Side-chain edits to a minibinder for a tetratricopeptide repeat protein

The target is a tetratricopeptide repeat protein.

Target sequence: MQNWEDIYLEAEEAIRNANYLQAKQLLENIILEEPSTAQAHNSLGWLYRTQFDDYTRAENHYKAAIKSNPQYPHAYINLIVLYTNLEEWDKAREVADKAIIRPLVDKSLINYRLGIIEEYAQNFEEAINYYKKAIKLCLNFDSIEDYKRAIGNCEYKATL

Starting binder sequence: GYRKITAAEELIFDFLFEIVLFRLGVSDRSSPEARAAFDDIMRRYGSQYSEEEKERLFRLLRAN

Computed backbone of the complex, before any changes:
Amino acid sequence: MQNWEDIYLEAEEAIRNANYLQAKQLLENIILEEPSTAQAHNSLGWLYRTQFDDYTRAENHYKAAIKSNPQYPHAYINLIVLYTNLEEWDKAREVADKAIIRPLVDKSLINYRLGIIEEYAQNFEEAINYYKKAIKLCLNFDSIEDYKRAIGNCEYKATL
Amino acid sequence: GYRKITAAEELIFDFLFEIVLFRLGVSDRSSPEARAAFDDIMRRYGSQYSEEEKERLFRLLRAN
């Protein structure tokens, strides 16, 4: 019996080669044998969001990934991004609140996403505070520059 | 004792049911074929649930 990790590597190769329908089928094969495989659900969520434009299935797969392994960090970020793109601000905040307490989740990135959420809600002072928290936690200089730019944008928007 | 099926587990089973039915060529979730597929899924993955919980799950999945 082929284990799910081997099938998952094959699905990743299919994605890399833009063989998205093949990748979907491979990931579904994982679910047929191991229904609670967080990586498979997360990658299906990504495919549905980015390649198949089925945001309901994307959402539900990300939720299934979190349930399959609550410590799997990528699904939290992906679900926050999905809700942000759908302008579902309350849902995005709820996931961010769950994600921030998880040991393996990038706390700098969660604060950055919270800043984006507050900026879209036009809560510029709160957005700036979140972006500052993201900078304090961040070890990546390129990300820090992006976060500094986001602060400047919020400061300008707040004057209008 | 038996466990209750959580909302998150319902999502996992809905995807599993969808995949199985598609592979079998079954389009009607209310058909005897869909019922048989659901029963097989419960035999493989549902031993921790009562028959009452399994019936509740089937009603939910059928309506989806």
């Amino acid at each position: 019996m082929q284990n799910w990790e081997d099938i998952y590597l094959e699905a990743e190769e299919a994605i890399r080669n833009a063989n998205y329908l093949q990748a979907k089928q491979l990931l579904e094969n994982i679910i047929l044998e191991e229904p609670s495989t967080a990586q498979a659900h997360n990658s299906l969520g990504w495919l549905y969001r980015t390649q198949f434009d089925d945001y309901t299935r994307a959402e539900n797969h990300y939720k299934a990934a979190i349930k399959s392994n609550p410590q799997y960090p990528h699904a939290y970020i992906n679900l926050i991004v999905l809700y942000t793109n759908l302008e579902e601000w309350d849902k995005a905040r709820e996931v961010a609140d769950k994600a921030i307490i998880r040991p393996l989740v990038d706390k700098s990135l969660i604060n950055y996403r919270l800043g984006i959420i507050e900026e879209y809600a036009q809560n510029f002072e709160e957005a700036i505070n979140y972006y500052k928290k993201a900078i304090k936690l961040c070890l990546n200089f390129d990300s820090i520059e992006d976060y500094k730019r986001a602060i400047g944008n919020c400061e300008y928007k707040a004057t209008l | 004792g038996y466990r209750k099926i959580t909302a998150a587990e319902e999502l996992i089973f809905d995807f599993l049911f969808e995949i199985v039915l598609f592979r079998l060529g079954v389009s009607d979730r209310s058909s005897p074929e869909a019922r048989a597929a659901f029963d097989d899924i419960m035999r493989r993955y549902g031993s921790q649930y009562s028959e009452e919980e399994k019936e509740r799950l089937f009603r939910l999945l059928r309506a989806n």

Every structure and binding outcome here comes from prediction, and none has been measured.

The first design carries A8S, in the binder's first helix, and predicted affinity holds about level. Ala8 rests against the target's Lys67, and serine does the same. Elsewhere, the binder's Arg23 picks up a contact with target Leu32. Serine is little larger than alanine, and its hydroxyl seems to bring neither benefit nor cost. The starting sequence remains the incumbent, the best design so far and the base for the next edit.

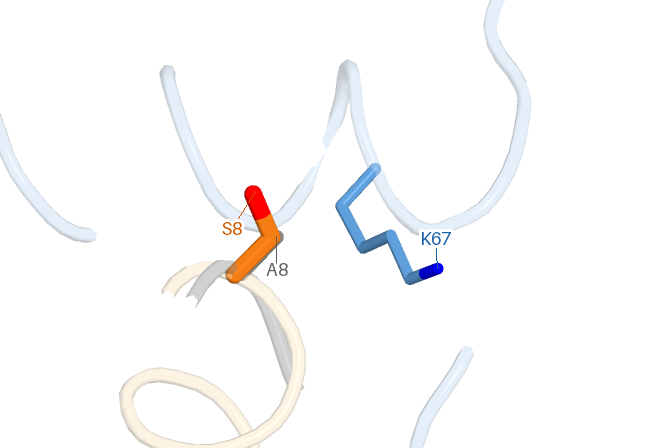
A8S beside target Lys67, with the old side chain in gray, the new one in orange and the target in blue. The close-ups each come from a single predicted structure, whose polar contacts are dashed; only those that persist from model to model count as bonds in the text.

V20W, further along the same helix, leaves predicted affinity about where it was. The binder's Val20 only grazes target Leu32, whereas the much larger tryptophan lies against it, as does binder Arg23 in this design. Extra nonpolar contact does not automatically make a better design, and Val20 stays.

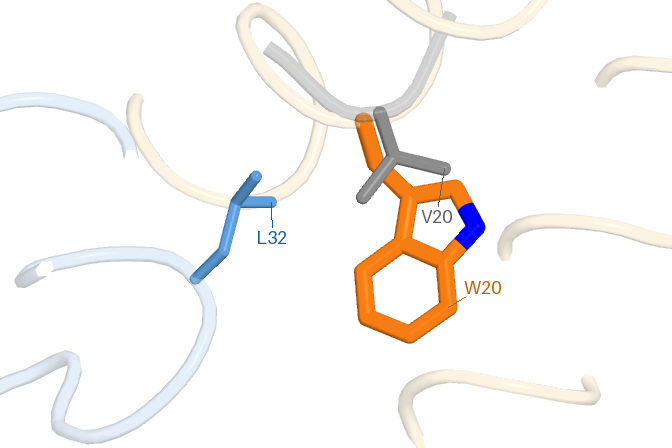
V20W next to the target's Leu32.

With I12Q, predicted affinity falls sharply. Ile12, on the binder's first helix, sits against Pro35 in a target loop, and with glutamine there the binder has no reliable predicted position on the target. Proline's ring offers a nonpolar surface, so a polar amide is probably a poor substitute for isoleucine's branched hydrocarbon.

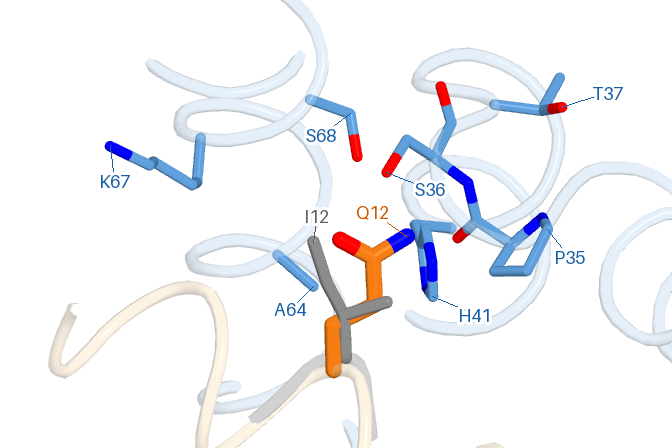
I12Q laid onto the incumbent's pose, near target residues including Pro35, Ser36 and Ala64.

The next design makes the first-helix edit F15H, and predicted affinity drops a long way. The binder's Phe15 lies against Asn60 and His61 on a target helix, while the histidine variant cannot be placed with confidence. Histidine keeps a flat ring but is more polar, which suggests that nonpolar character matters here even though the neighboring target residues are polar.

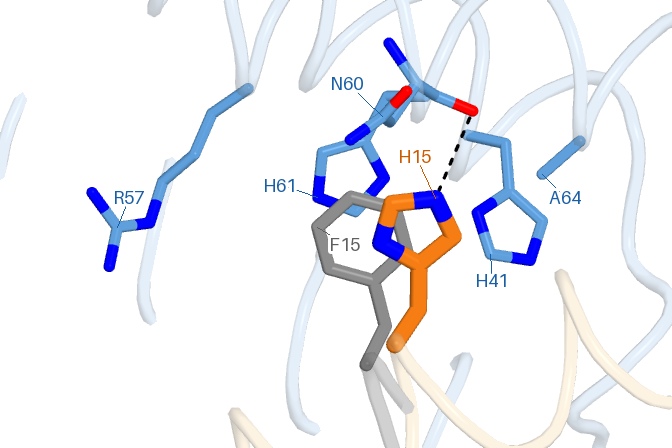
F15H with target His41, Arg57, Asn60, His61 and Ala64.

L11Q brings a large fall in predicted affinity. One helical turn from Phe15, the binder's Leu11 leans on target Asn60 and Lys63. No dependable complex emerges with glutamine, so there are no new contacts to inspect. Its slender, flexible side chain may cover this patch less well than the more compact leucine.

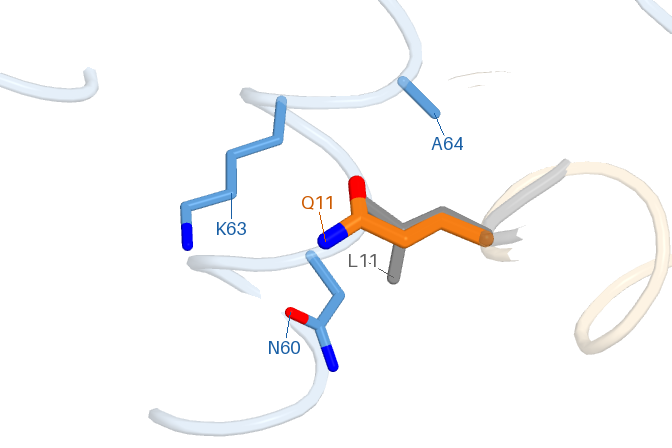
L11Q overlaid on the incumbent's pose, with target Asn60, Lys63 and Ala64.

Predicted affinity also falls steeply with I12T. The incumbent's contact between binder Ile12 and target Pro35 gives way to an uncertain binding arrangement. Threonine branches at the same carbon as isoleucine but is shorter and carries a hydroxyl, so branching alone is apparently not enough.

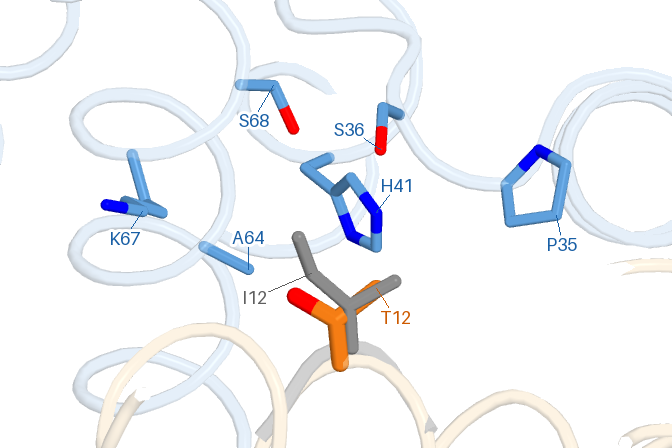
I12T superimposed on the incumbent's pose, with target Pro35, Ser36 and their neighbors.

I12K sends predicted affinity far below the incumbent's. Once more, replacing the binder's isoleucine beside target Pro35 leaves no trustworthy model of the complex. Lysine has a long hydrocarbon stem, but it is flexible and ends in a charge that is costly to shield from water, which plausibly makes it a poor fit.

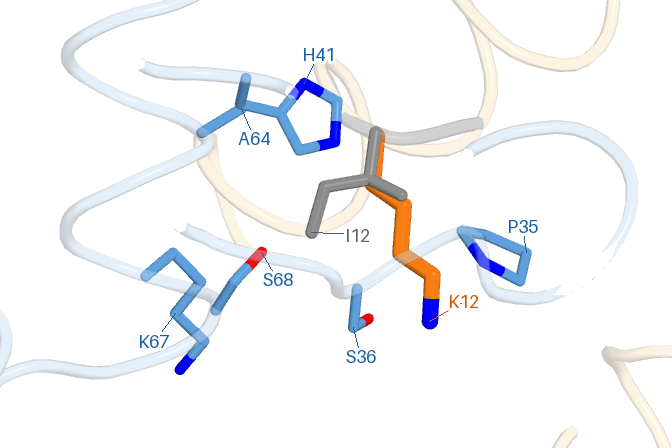
I12K placed on the incumbent's pose, among target residues including Pro35, His41 and Lys67.

For R23H, in the first helix, predicted affinity falls. The binder's Arg23 forms a salt bridge with target Glu28 and a hydrogen bond with target Asn29, and where the histidine variant would sit is unclear. Histidine is shorter and mostly uncharged at neutral pH, so it likely lacks both the reach and the charge for those interactions.

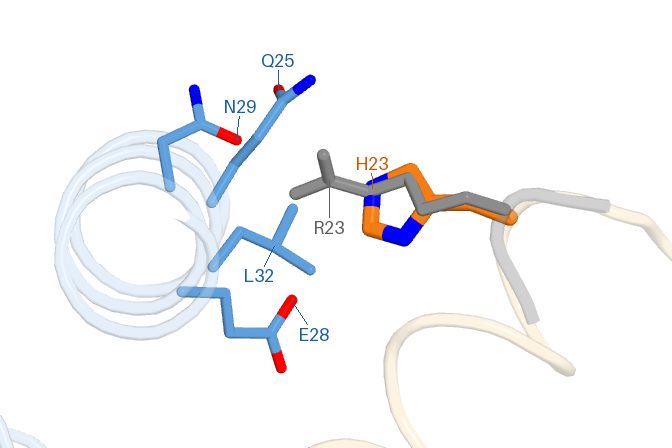
R23H with target Gln25, Glu28, Asn29 and Leu32.

The next design pairs L11F with R44P, and its predicted affinity is lower. In the incumbent, binder Leu11 touches target Asn60 and Lys63, while Arg44, on the binder's second helix, only brushes target Leu32. The variant yields no convincing bound structure. Phenylalanine may be too bulky, or proline may disturb the helix by removing a backbone hydrogen bond, but the two effects cannot be separated. The starting sequence is still the incumbent.

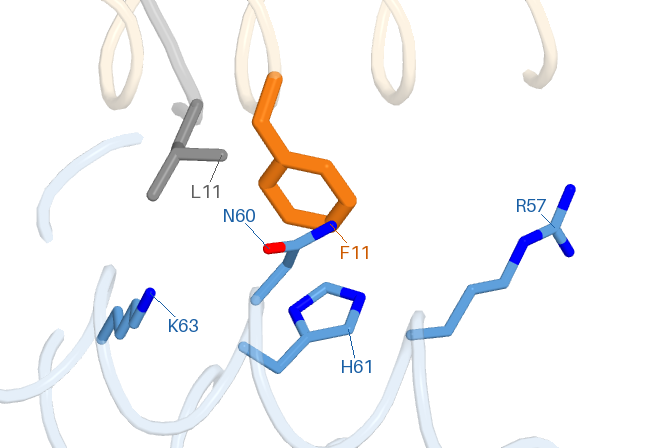
L11F with target Arg57, Asn60, His61 and Lys63.

With F22E, predicted affinity rises. Phe22, on the binder's first helix, has no consistent contact with the target, but glutamate there makes a salt bridge with target Lys24. It also comes close to the target's Glu28, another negative charge. The attraction appears to outweigh that repulsion, giving a previously idle position a role at the interface. This design becomes the incumbent.

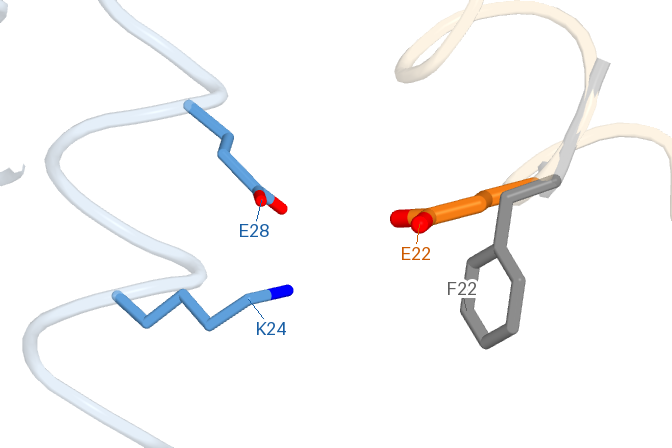
F22E with the target's Lys24 and Glu28.

E18R, made on that new background, lowers predicted affinity sharply. Glu18, on the binder's first helix, forms a salt bridge with target Arg57, and the edit puts a positive charge beside that arginine instead. Turning an attraction into a repulsion is the likely cause of the loss, and Glu18 stays.

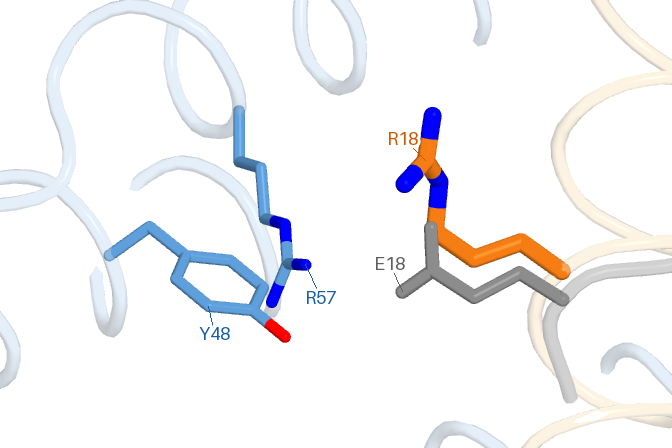
E18R near target Tyr48 and Arg57.

F15L produces a large rise in predicted affinity. In the incumbent, binder Phe15 touches target His41, Asn60, His61 and Ala64. Leucine keeps only Asn60 and His61, while the binder's Glu18 now nestles against target Arg57 as well as pairing with its charge. A smaller side chain that is still nonpolar may let the helices settle together more comfortably, a reading that also fits the poor result with histidine. The incumbent now carries F15L and F22E.

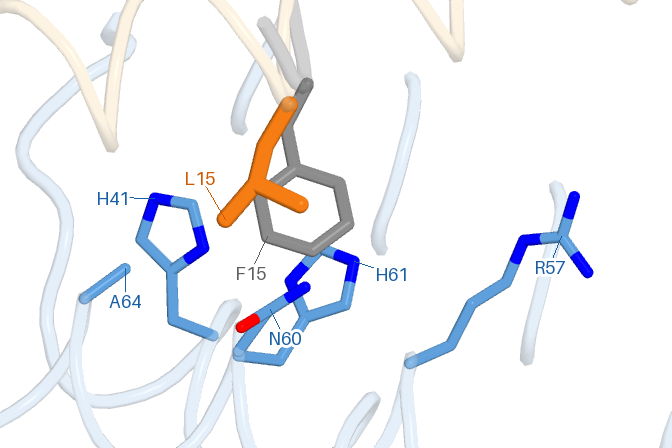
F15L among target His41, Arg57, Asn60, His61 and Ala64.

Predicted affinity falls a long way with I12A. Alanine loses isoleucine's contact with target Pro35 and finds no stable replacement. The effect spreads, too: binder Leu16 comes away from Pro35, and binder Tyr45 loses its hydrogen bond to the backbone of target Glu33. Being nonpolar is evidently insufficient at position 12, where isoleucine's bulk seems to help hold the surrounding interface in place.

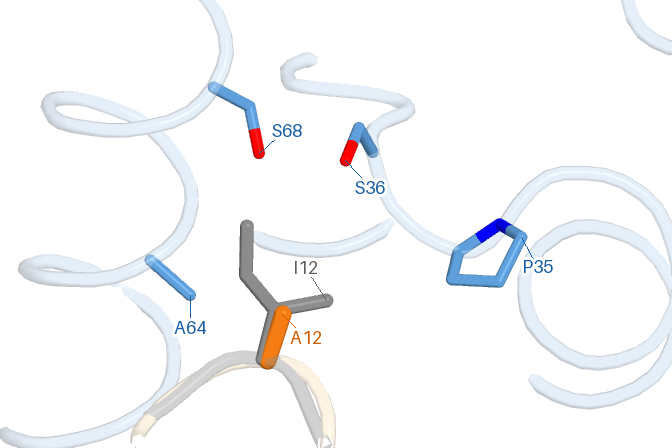
I12A with target Pro35, Ser36, Ala64 and Ser68.

L16M makes little difference to predicted affinity. Leu16, on the binder's first helix, meets a nonpolar patch formed by target Ile31, Leu32 and Pro35. Methionine retains Leu32 and Pro35 but gives up Ile31. The patch seems to accept another greasy side chain of similar size, and the incumbent is unchanged.

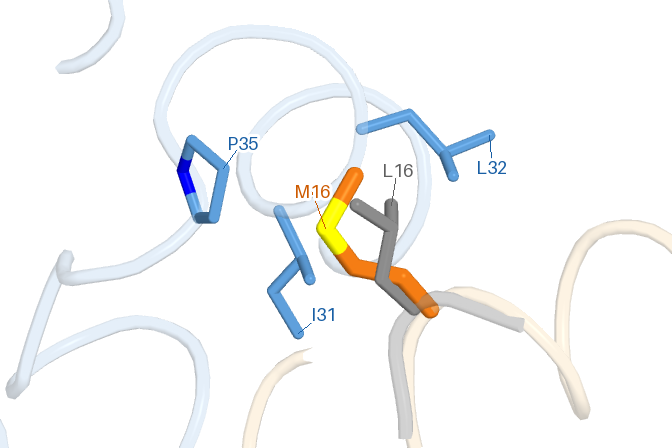
L16M beside target Ile31, Leu32 and Pro35.

Together, L16V and Y45H raise predicted affinity. Of leucine's target contacts, the shorter Val16 keeps only Pro35. On the binder's second helix, Tyr45 hydrogen bonds to the backbone of target Leu32 and Glu33 and rests on Pro35. His45 preserves the Leu32 bond and the Pro35 contact, and lies against Glu33 instead of bonding to it. The smaller pair may fit this stretch of the target better, but the contacts do not clearly explain the gain, and neither edit can be credited alone. Both pass into the incumbent.

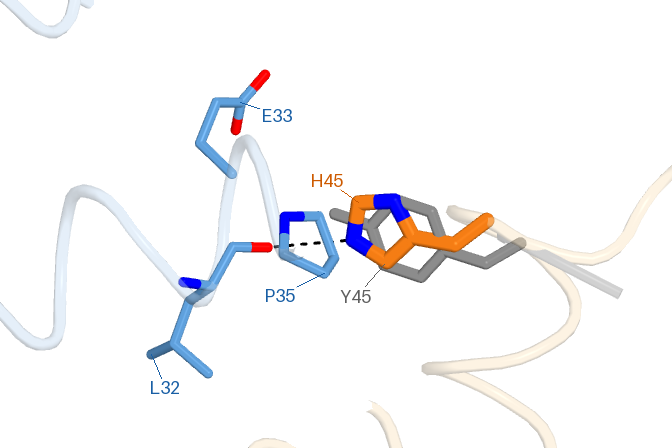
Y45H with target Leu32, Glu33 and Pro35.

When I12M is combined with E18Q, predicted affinity falls. Where binder Ile12 touches target Pro35, methionine also reaches Ser36, Lys67 and Ser68. Binder Gln18 stays against target Arg57, but a hydrogen bond replaces the salt bridge. Losing the charge pair may cost more than the wider contact returns, or methionine may itself fit less well. This design cannot distinguish the two, and neither edit is kept.

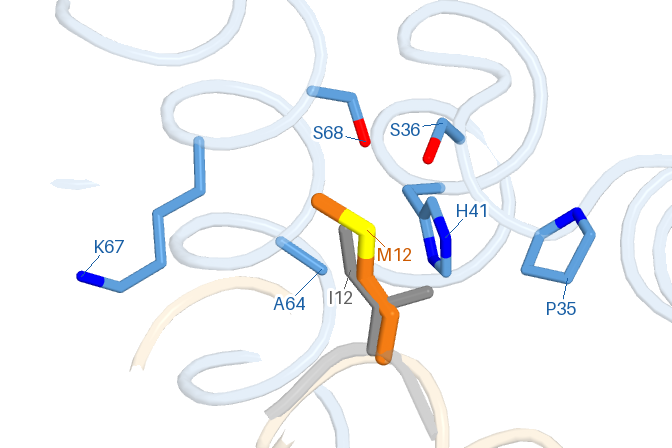
I12M with target residues including Pro35, Ser36, Lys67 and Ser68.

With L11H, predicted affinity is essentially unchanged. Like the binder's Leu11, histidine lies against target Asn60, Lys63, Ala64 and Lys67, and it adds a hydrogen bond to the Asn60 backbone. Some polarity is therefore tolerated here, perhaps because a compact ring covers the surface better than glutamine does, although glutamine was tried on a different background. Leu11 stays.

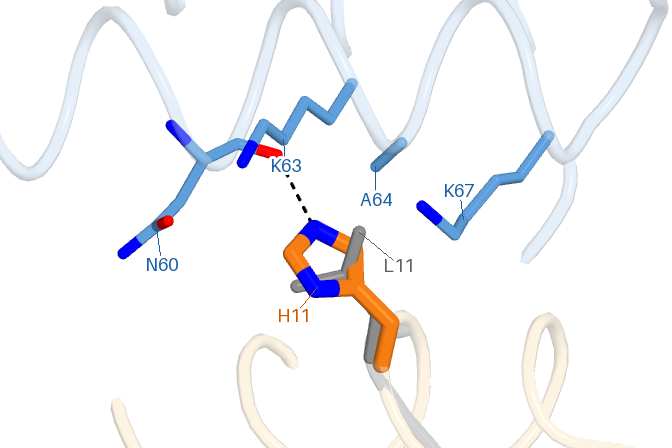
L11H with target Asn60, Lys63, Ala64 and Lys67.

The best design overall carries F15L, L16V, F22E and Y45H. Its predicted affinity is far above that of the starting binder, and its interface is modelled with confidence.

Final binder sequence: GYRKITAAEELIFDLVFEIVLERLGVSDRSSPEARAAFDDIMRRHGSQYSEEEKERLFRLLRAN

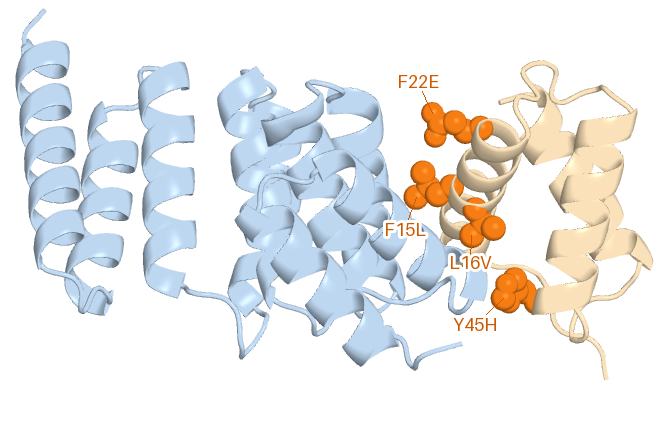
The final complex, with the target in pale blue, the binder in pale orange and the side chains that differ from the start as orange spheres.

Against this target, the predictions favor a first helix with a well-fitted nonpolar face. Binder position 12 does best with isoleucine against target Pro35, and position 15 prefers leucine to either ring tried against target Asn60 and His61. Position 11 accepts leucine or histidine. The binder's Ile19, never edited, continues this face across target Glu28, Ile31 and Leu32. Nearby, position 16 tolerates several nonpolar side chains, with the best result coming from valine paired with histidine at position 45 of the second helix.

Alongside that face, the predictions favor complementary charges: binder Glu18 for target Arg57, binder Glu22 for target Lys24, and binder Arg23 for target Glu28. They show no clear benefit from serine at binder position 8 or tryptophan at 20. The choices they argue against are a polar, charged or very small side chain at 12, glutamine at 11, histidine at 15 or 23, and a positive charge at 18.